The target was a DUF2987 domain-containing protein from Alteromonadaceae.

Target sequence: MTRYLSFLILSAVLTAPVQAEQIEVEYKRFYSHINKIGDEDTAALQFAFGFIRVGQDRLCNINSAQIVTQKQTIDLDVSEEQRFLVPKERALKLADANILIDLEEAANVCDMSVQIETKAEFIKTDYTVEELAYITRQYEAFFNEMGGFLSFMMPSVNGLIFRFADTTLDAAIPGTNGINNGMLMLDKDWLDEGNALSLPEVPLRITALAKG

Starting minibinder, the first template: MITAKELLEYLRSEEPYVPEEDKEKYRRWVAAVEEKIKENGGRLEIAVEENPANLYVLLFFLMNELGFAD

Backbone model:
């Protein structure tokens, strides 16, 4: 069964049979958001999309995600975390492309989830002081620049969060609380001291530690 | 998760802190958010499982989708 699901933050209140569904969403809706970042001040950042399972603390499972035009189908990679990236391509917008997402669950129990995270090219084990400062400034610029008239309510960037695929990973990192259960939080004070970072393994992702 | 009611209450509570020159635009945006929630049957669910900052990404998306982004 194929159903069009609006990527509204709000789901319609409908009781539907629980079954696998295919969601079709216009590519231009994704483009309208991703086109707002990527300039020099936010060049290290990307949106990672997924679907939260309504009423549960997990993402819905995605079997496949594809961009489709009249002439071609482009497969999108789905991460182990059940997220996908959408390429910023004006040609796909102009071609009136759609994104087809095949969920293991019914579409009406899966709401869009979006995360701003650091691009894969910055995911490594060793970071210089300058690289950590650069990544931090990227998030500061995002929260400052996205705000416009909402800037007064945007959070302060208080550091960086490194998440590891191994959720049992514990390790000491000098001057920090260390890696605990696969997560390292680097606060602003530690970053401002000018510390380089060496990690025991490649992290899964980097996000901002934000304080509102 | 944050509910639609909680989001609207939060947004209304923040109005006194909006810079005076932006208060009218803020009120219009909050009204547009409320209308969007009504169009979706009064529900709003946000994934905050890994980073509470996802609320602010939601606000960015709402501002952009409702035509209030610069």
């Amino acid at each position: 069964m194929t159903r069009y699901l609006s990527f509204l933050i709000l789901s319609a209140v409908l009781t539907a049979p629980v079954q696998a569904e295919q969601i079709e969403v216009e590519y231009k809706r994704f483009y309208s958001h991703i086109n707002k970042i990527g300039d020099e001040d936010t060049a290290a950042l990307q949106f990672a999309f997924g679907f939260i399972r309504v009423g549960q603390d997990r993402l819905c499972n995605i079997n496949s995600a594809q961009i489709v035009t009249q002439k071609q189908t482009i497969d999108l990679d789905v991460s182990e975390e059940q997220r996908f990236l959408v390429p910023k391509e004006r040609a796909l917008k102009l071609a009136d492309a759609n994104i087809l997402i095949d969920l293991e669950e019914a579409a009406n129990v899966c709401d869009m989830s979006v995360q701003i995270e650091t691009k894969a090219e910055f995911i490594k084990t060793d970071y210089t002081v300058e690289e950590l400062a650069y990544i931090t400034r990227q998030y500061e610029a995002f929260f400052n620049e996205m705000g416009g008239f909402l800037s007064f309510m945007m959070p302060s960037v208080n550091g960086l969060i490194f998440r590891f695929a191994d959720t049992t990973l514990d390790a000491a990192i000098p001057g920090t609380n260390g890696i605990n259960n696969g997560m390292l939080m680097l606060d602003k004070d530690w970053l401002d001291e000018g510390n380089a970072l060496s990690l025991p393994e490649v992290p899964l992702r980097i996000t901002a530690l934000a304080k509102g | 998760m944050i509910t639609a009611k909680e989001l609207l209450e939060y947004l209304r509570s923040e109005e006194p802190y909006v810079p005076e020159e932006d208060k009218e635009k803020y009120r219009r945006w909050v009204a547009a958010v409320e209308e969007k929630i009504k169009e979706n049957g009064g529900r709003l669910e946000i994934a905050v499982e890994e980073n509470p900052a996802n609320l602010y990404v939601l606000l960015f998306f709402l501002m952009n989708e409702l035509g209030f982004a610069d």

All structures and binding effects described here came from prediction, and none was measured at the bench.

Candidate 1 carried W29L and L44W, for which weaker binding was computed. In the binder's second helix, L29 still met the target's F149 and L150, as the tryptophan had, while W44, in a loop, only grazed target D111. Binder L59 also lost target M153. Leucine may have covered the hydrophobic pair less fully, but the two edits were not tested apart.

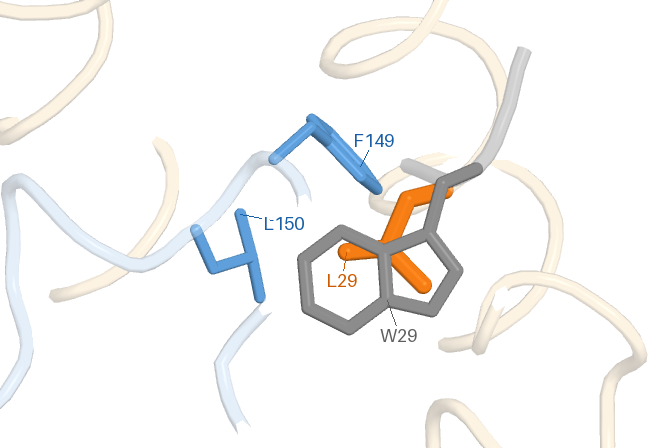
W29L beside target F149 and L150, with the old side chain in gray, the new one in orange and target residues in blue. Here and below, any dashes link polar atoms that lie close in one sampled model; the description keeps to bonds found in a majority of the models.

With V18M in candidate 2, predicted binding stayed about where it was. This loop residue kept target F152 and, as methionine, also reached F149. Meanwhile binder D22 lost F149 and binder L59 lost target M153, so gains and losses may have cancelled. The template was kept.

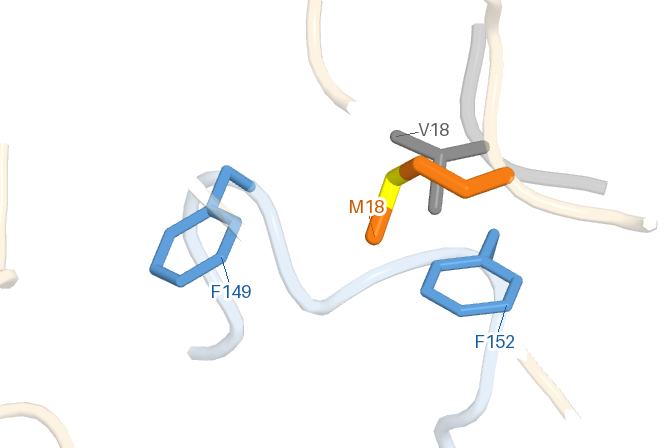
V18M with target F149 and F152.

Under Y26L and A47L, the predicted affinity of candidate 3 moved downward. Y26, in the second helix, had spanned target F149, L150 and F152, whereas leucine reached only F149. Loop position 47 rested on target I52 either way. The lost aromatic coverage seemed the likelier cause, although it was not isolated.

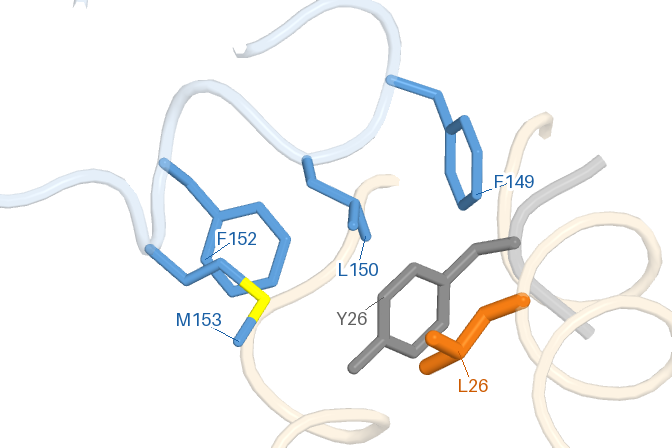
Y26L with target F149, L150, F152 and M153.

For I46P, candidate 4, the computation gave essentially unaltered binding. The isoleucine in this loop had made no lasting contact with the target, while proline lay along the target strand at M112, S113 and V114. The added contacts brought no clear benefit, and the edit was dropped.

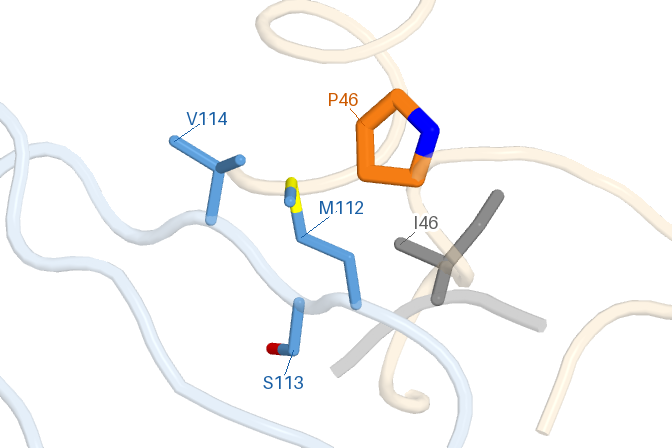
I46P with target M112, S113 and V114, the old binder overlaid on the new pose.

When V18L and F61T were made in candidate 5, predicted binding went down. L18 touched target F152 as valine had. F61, in the third helix, had sat among target H33, F47, F49 and V114, and threonine lost both phenylalanines. Binder E65 also lost its hydrogen bond to target H33. A small polar side chain probably filled this aromatic site poorly, though V18L could have contributed.

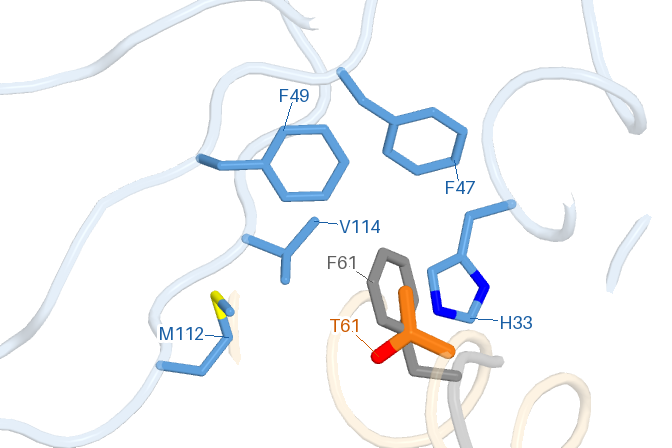
F61T with target H33, F47, F49, M112 and V114.

Under L11V and L62G, the modelled affinity of candidate 6 fell sharply. V11, in the first helix, pressed against target M153, which leucine had only brushed, and position 62 had no stable target partner before or after. The pose shifted, with binder Y17 leaving target F152 and binder Y26 and W29 leaving target F149. Glycine tends to destabilize helices, so the pair may have loosened the fold supporting these aromatics.

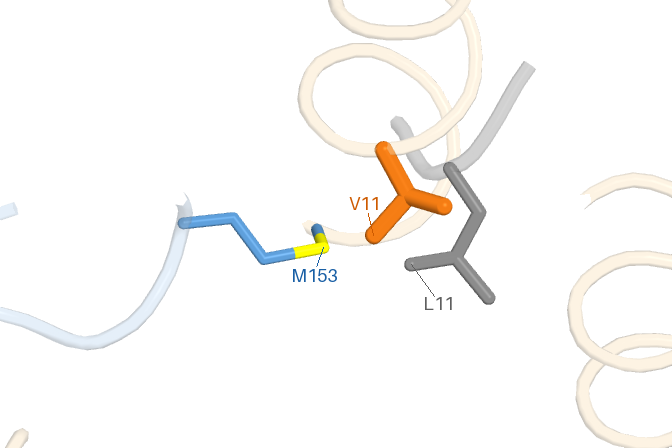
L11V with target M153.

Candidate 7 carried N54H and was computed to bind about as well as the template. In the third helix, asparagine had skimmed target V114 and Q115, and histidine settled more firmly on Q115. Binder M1 gained target I52 and binder Y56 gained target M153, but the template stayed unchanged.

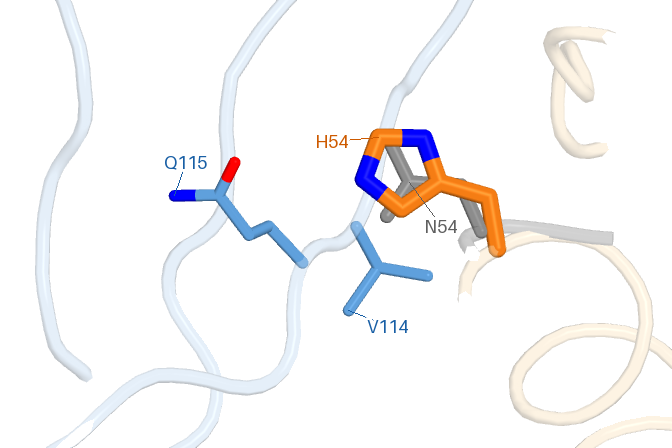
N54H with target V114 and Q115.

With V18A in candidate 8, predicted binding went up. Alanine kept the loop's contact with target F152. Farther away, binder R43 gained a hydrogen bond to the backbone of target N108, and binder E49 gained one to target S113. A subtle reseating of the binder was possible, but the local contacts did not explain the gain. This candidate became the template.

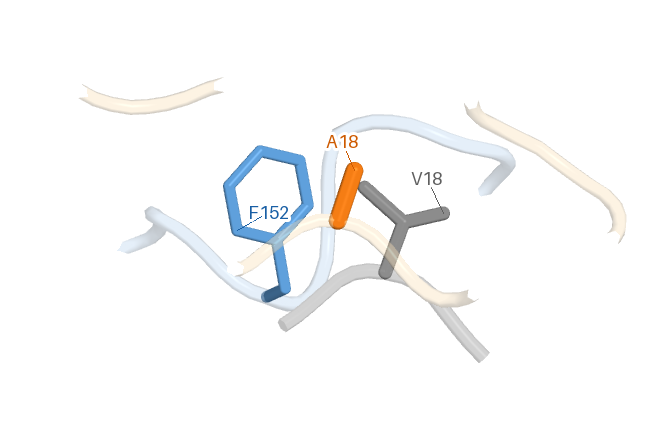
V18A with target F152.

Under W29K and E49D, the expected affinity of candidate 9 dropped steeply. K29 held target F149 but lost L150, placing a charge beside a hydrophobic patch. In the binder's loop, the shorter D49 kept the salt bridge to target R83 but gave up target I52 and L59 and the hydrogen bond to S113. Binder F60 also lost target F47 and F142. Either edit, or both, could have been responsible.

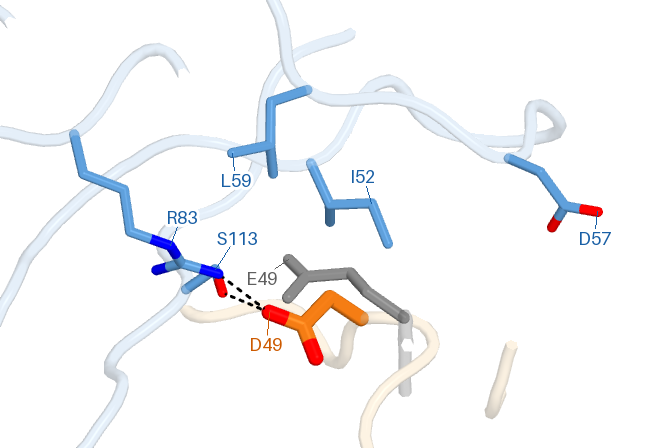
E49D with target I52, D57, L59, R83 and S113.

For N54L and L58F, candidate 10, much weaker binding was computed. Both sites lay in the third helix, where N54 had leaned on target Q115 and L58 had made no persistent target contact. The edited binder could not be placed reliably, so its contacts were unknown, and crowding by the larger F58 remained only a guess.

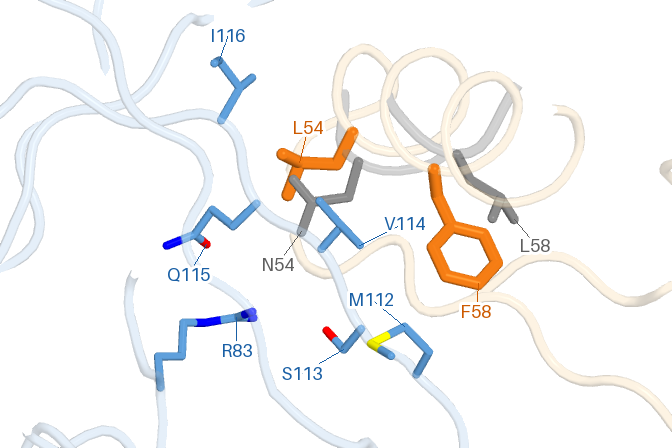
N54L and L58F with target R83 and the strand from M112 to I116.

When A18W and F60E were made in candidate 11, predicted binding went far down. W18 spread over target F149, L150, F152 and M153, while binder Y26 lost L150 and F152. In the third helix, F60 had nestled against target K36, F47, F142 and M146, whereas glutamate made only a salt bridge to K36. That ion pair plausibly failed to replace the hydrophobic packing, though this candidate alone could not separate the edits.

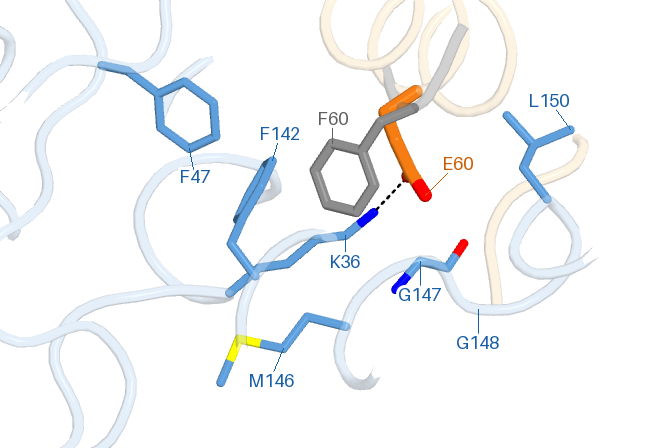
F60E with target residues including K36, F47, F142 and M146.

Under E14I and A53Y, the predicted affinity of candidate 12 hardly moved. I14, in the first helix, touched target F152 and M153 as glutamate had. Y53, in the third helix, turned glancing contacts with target F143 and A208 into closer ones. However, binder E49 lost its salt bridge to target R83 and binder N54 lost target Q115, perhaps offsetting this. Neither edit was kept.

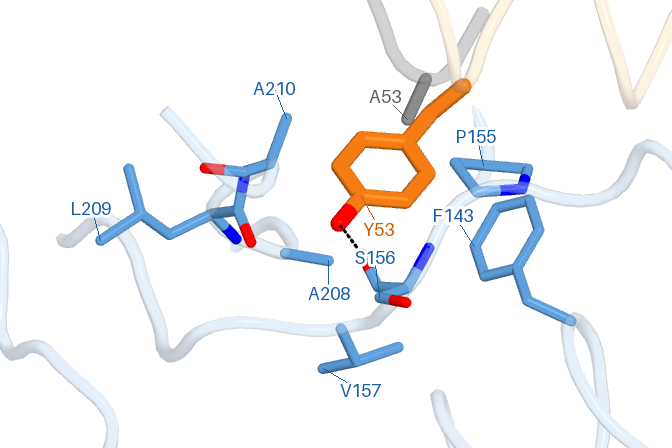
A53Y with target residues including F143, P155, A208 and A210.

Candidate 13 combined R43Y and I46Y, and tighter binding was computed. Position 43 gave up its salt bridge to target D111 and its hydrogen bond to N108, finding no regular partner as tyrosine. In the same loop, Y46 lay against target M112, which isoleucine had scarcely reached, and hydrogen-bonded to target R29. Binder P52, A53 and V57 gained target A210, F143 and F142, respectively, although binder E49 lost its salt bridge. A ring tipped with a hydroxyl appeared to suit the mixed surface facing position 46, but neither edit was tested alone. Both entered the template.

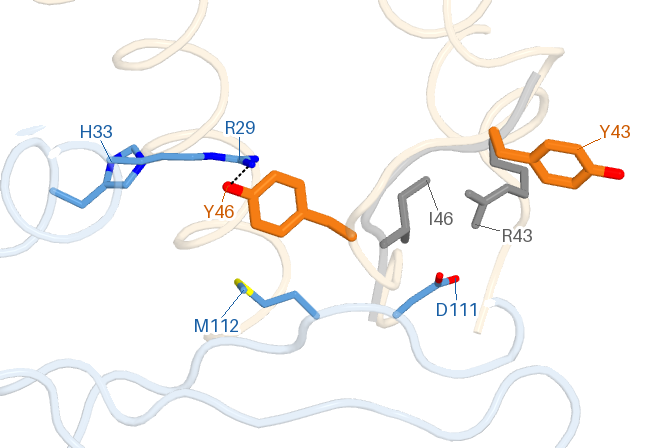
I46Y and R43Y with target R29, H33, D111 and M112, the old binder overlaid on the new pose.

With E14Y in candidate 14, predicted binding stayed roughly level. Tyrosine met target F152 and M153 just as glutamate and isoleucine had, suggesting a tolerant position. Binder N54 regained target Q115 while binder A53 lost target F143. The edit was not carried forward.

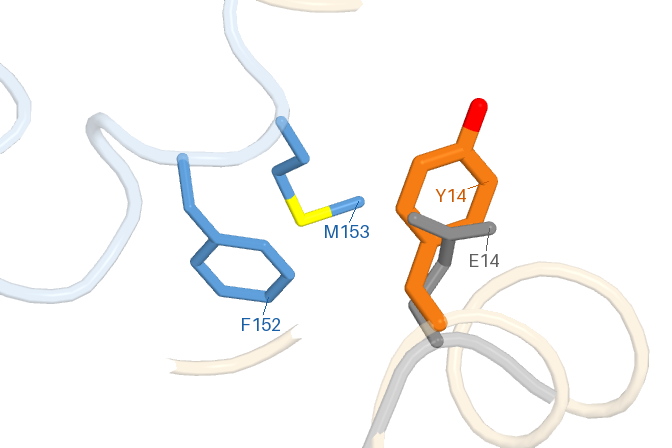
E14Y with target F152 and M153.

Under A18W alone, the modelled affinity of candidate 15 did not move appreciably, and the template stood. Alanine had touched only target F152, and tryptophan added F149, L150 and M153. Yet binder E14 and Y26 lost F152 and binder D22 lost F149, so the large ring seemed to take over surface that was already covered. Although the template had changed since candidate 11, this result pointed to F60E as the damaging edit there.

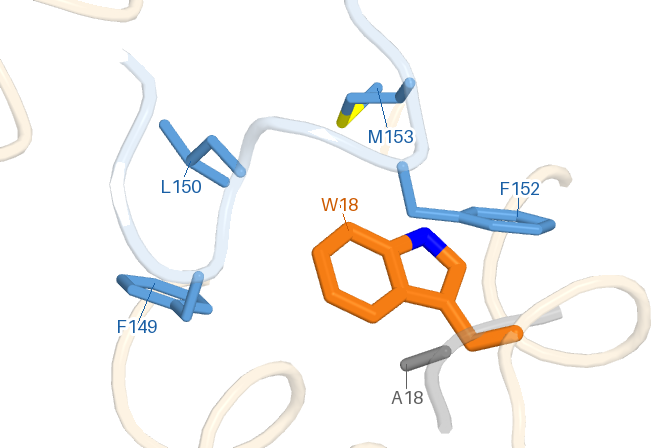
A18W with target F149, L150, F152 and M153.

The best design overall was candidate 13, carrying V18A, R43Y and I46Y. It was predicted to bind far better than the starting minibinder, with a confidently modelled interface.

Final sequence: MITAKELLEYLRSEEPYAPEEDKEKYRRWVAAVEEKIKENGGYLEYAVEENPANLYVLLFFLMNELGFAD

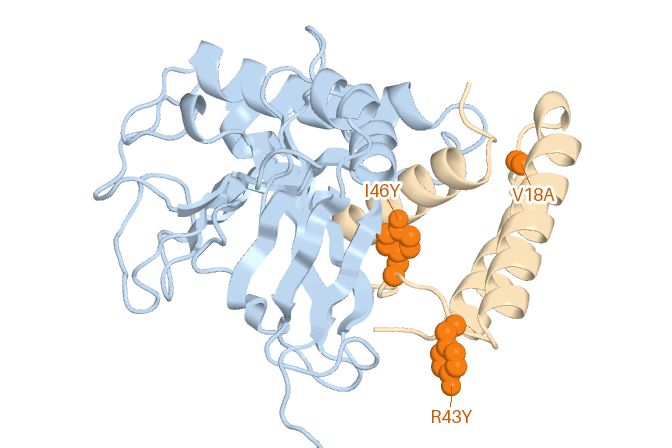
The whole final complex, with the target in pale blue, the binder in pale orange and the side chains changed by V18A, R43Y and I46Y as orange spheres.

The predictions favored a binder with a hydrophobic, largely aromatic face on its third helix. Binder Y56 lay against target F142, F143, M154 and P155, while binder V57, F60 and F61 gathered around target F47. Polar side chains edged this face, with binder N64 and E65 hydrogen-bonding to target H33 and E65 pairing with target R29. The target's hydrophobic loop from F149 to M153 appeared best served by aromatics at binder positions 26 and 29. Along the target strand at M112 and S113, the favored design had tyrosine at 46, introduced together with Y43, and the full reach of glutamate at 49. Alanine was preferred to valine at 18, with tryptophan about equal to alanine, and position 14 accepted varied side chains.

The predictions disfavored candidates that replaced the aromatics at binder positions 26, 29, 60 or 61 with smaller or charged residues, or that altered L58 or L62, which probably supported the fold. Each of those changes came with a second edit, so the individual blame remained an inference. Extra contacts alone did not raise predicted affinity, particularly where others were lost in exchange.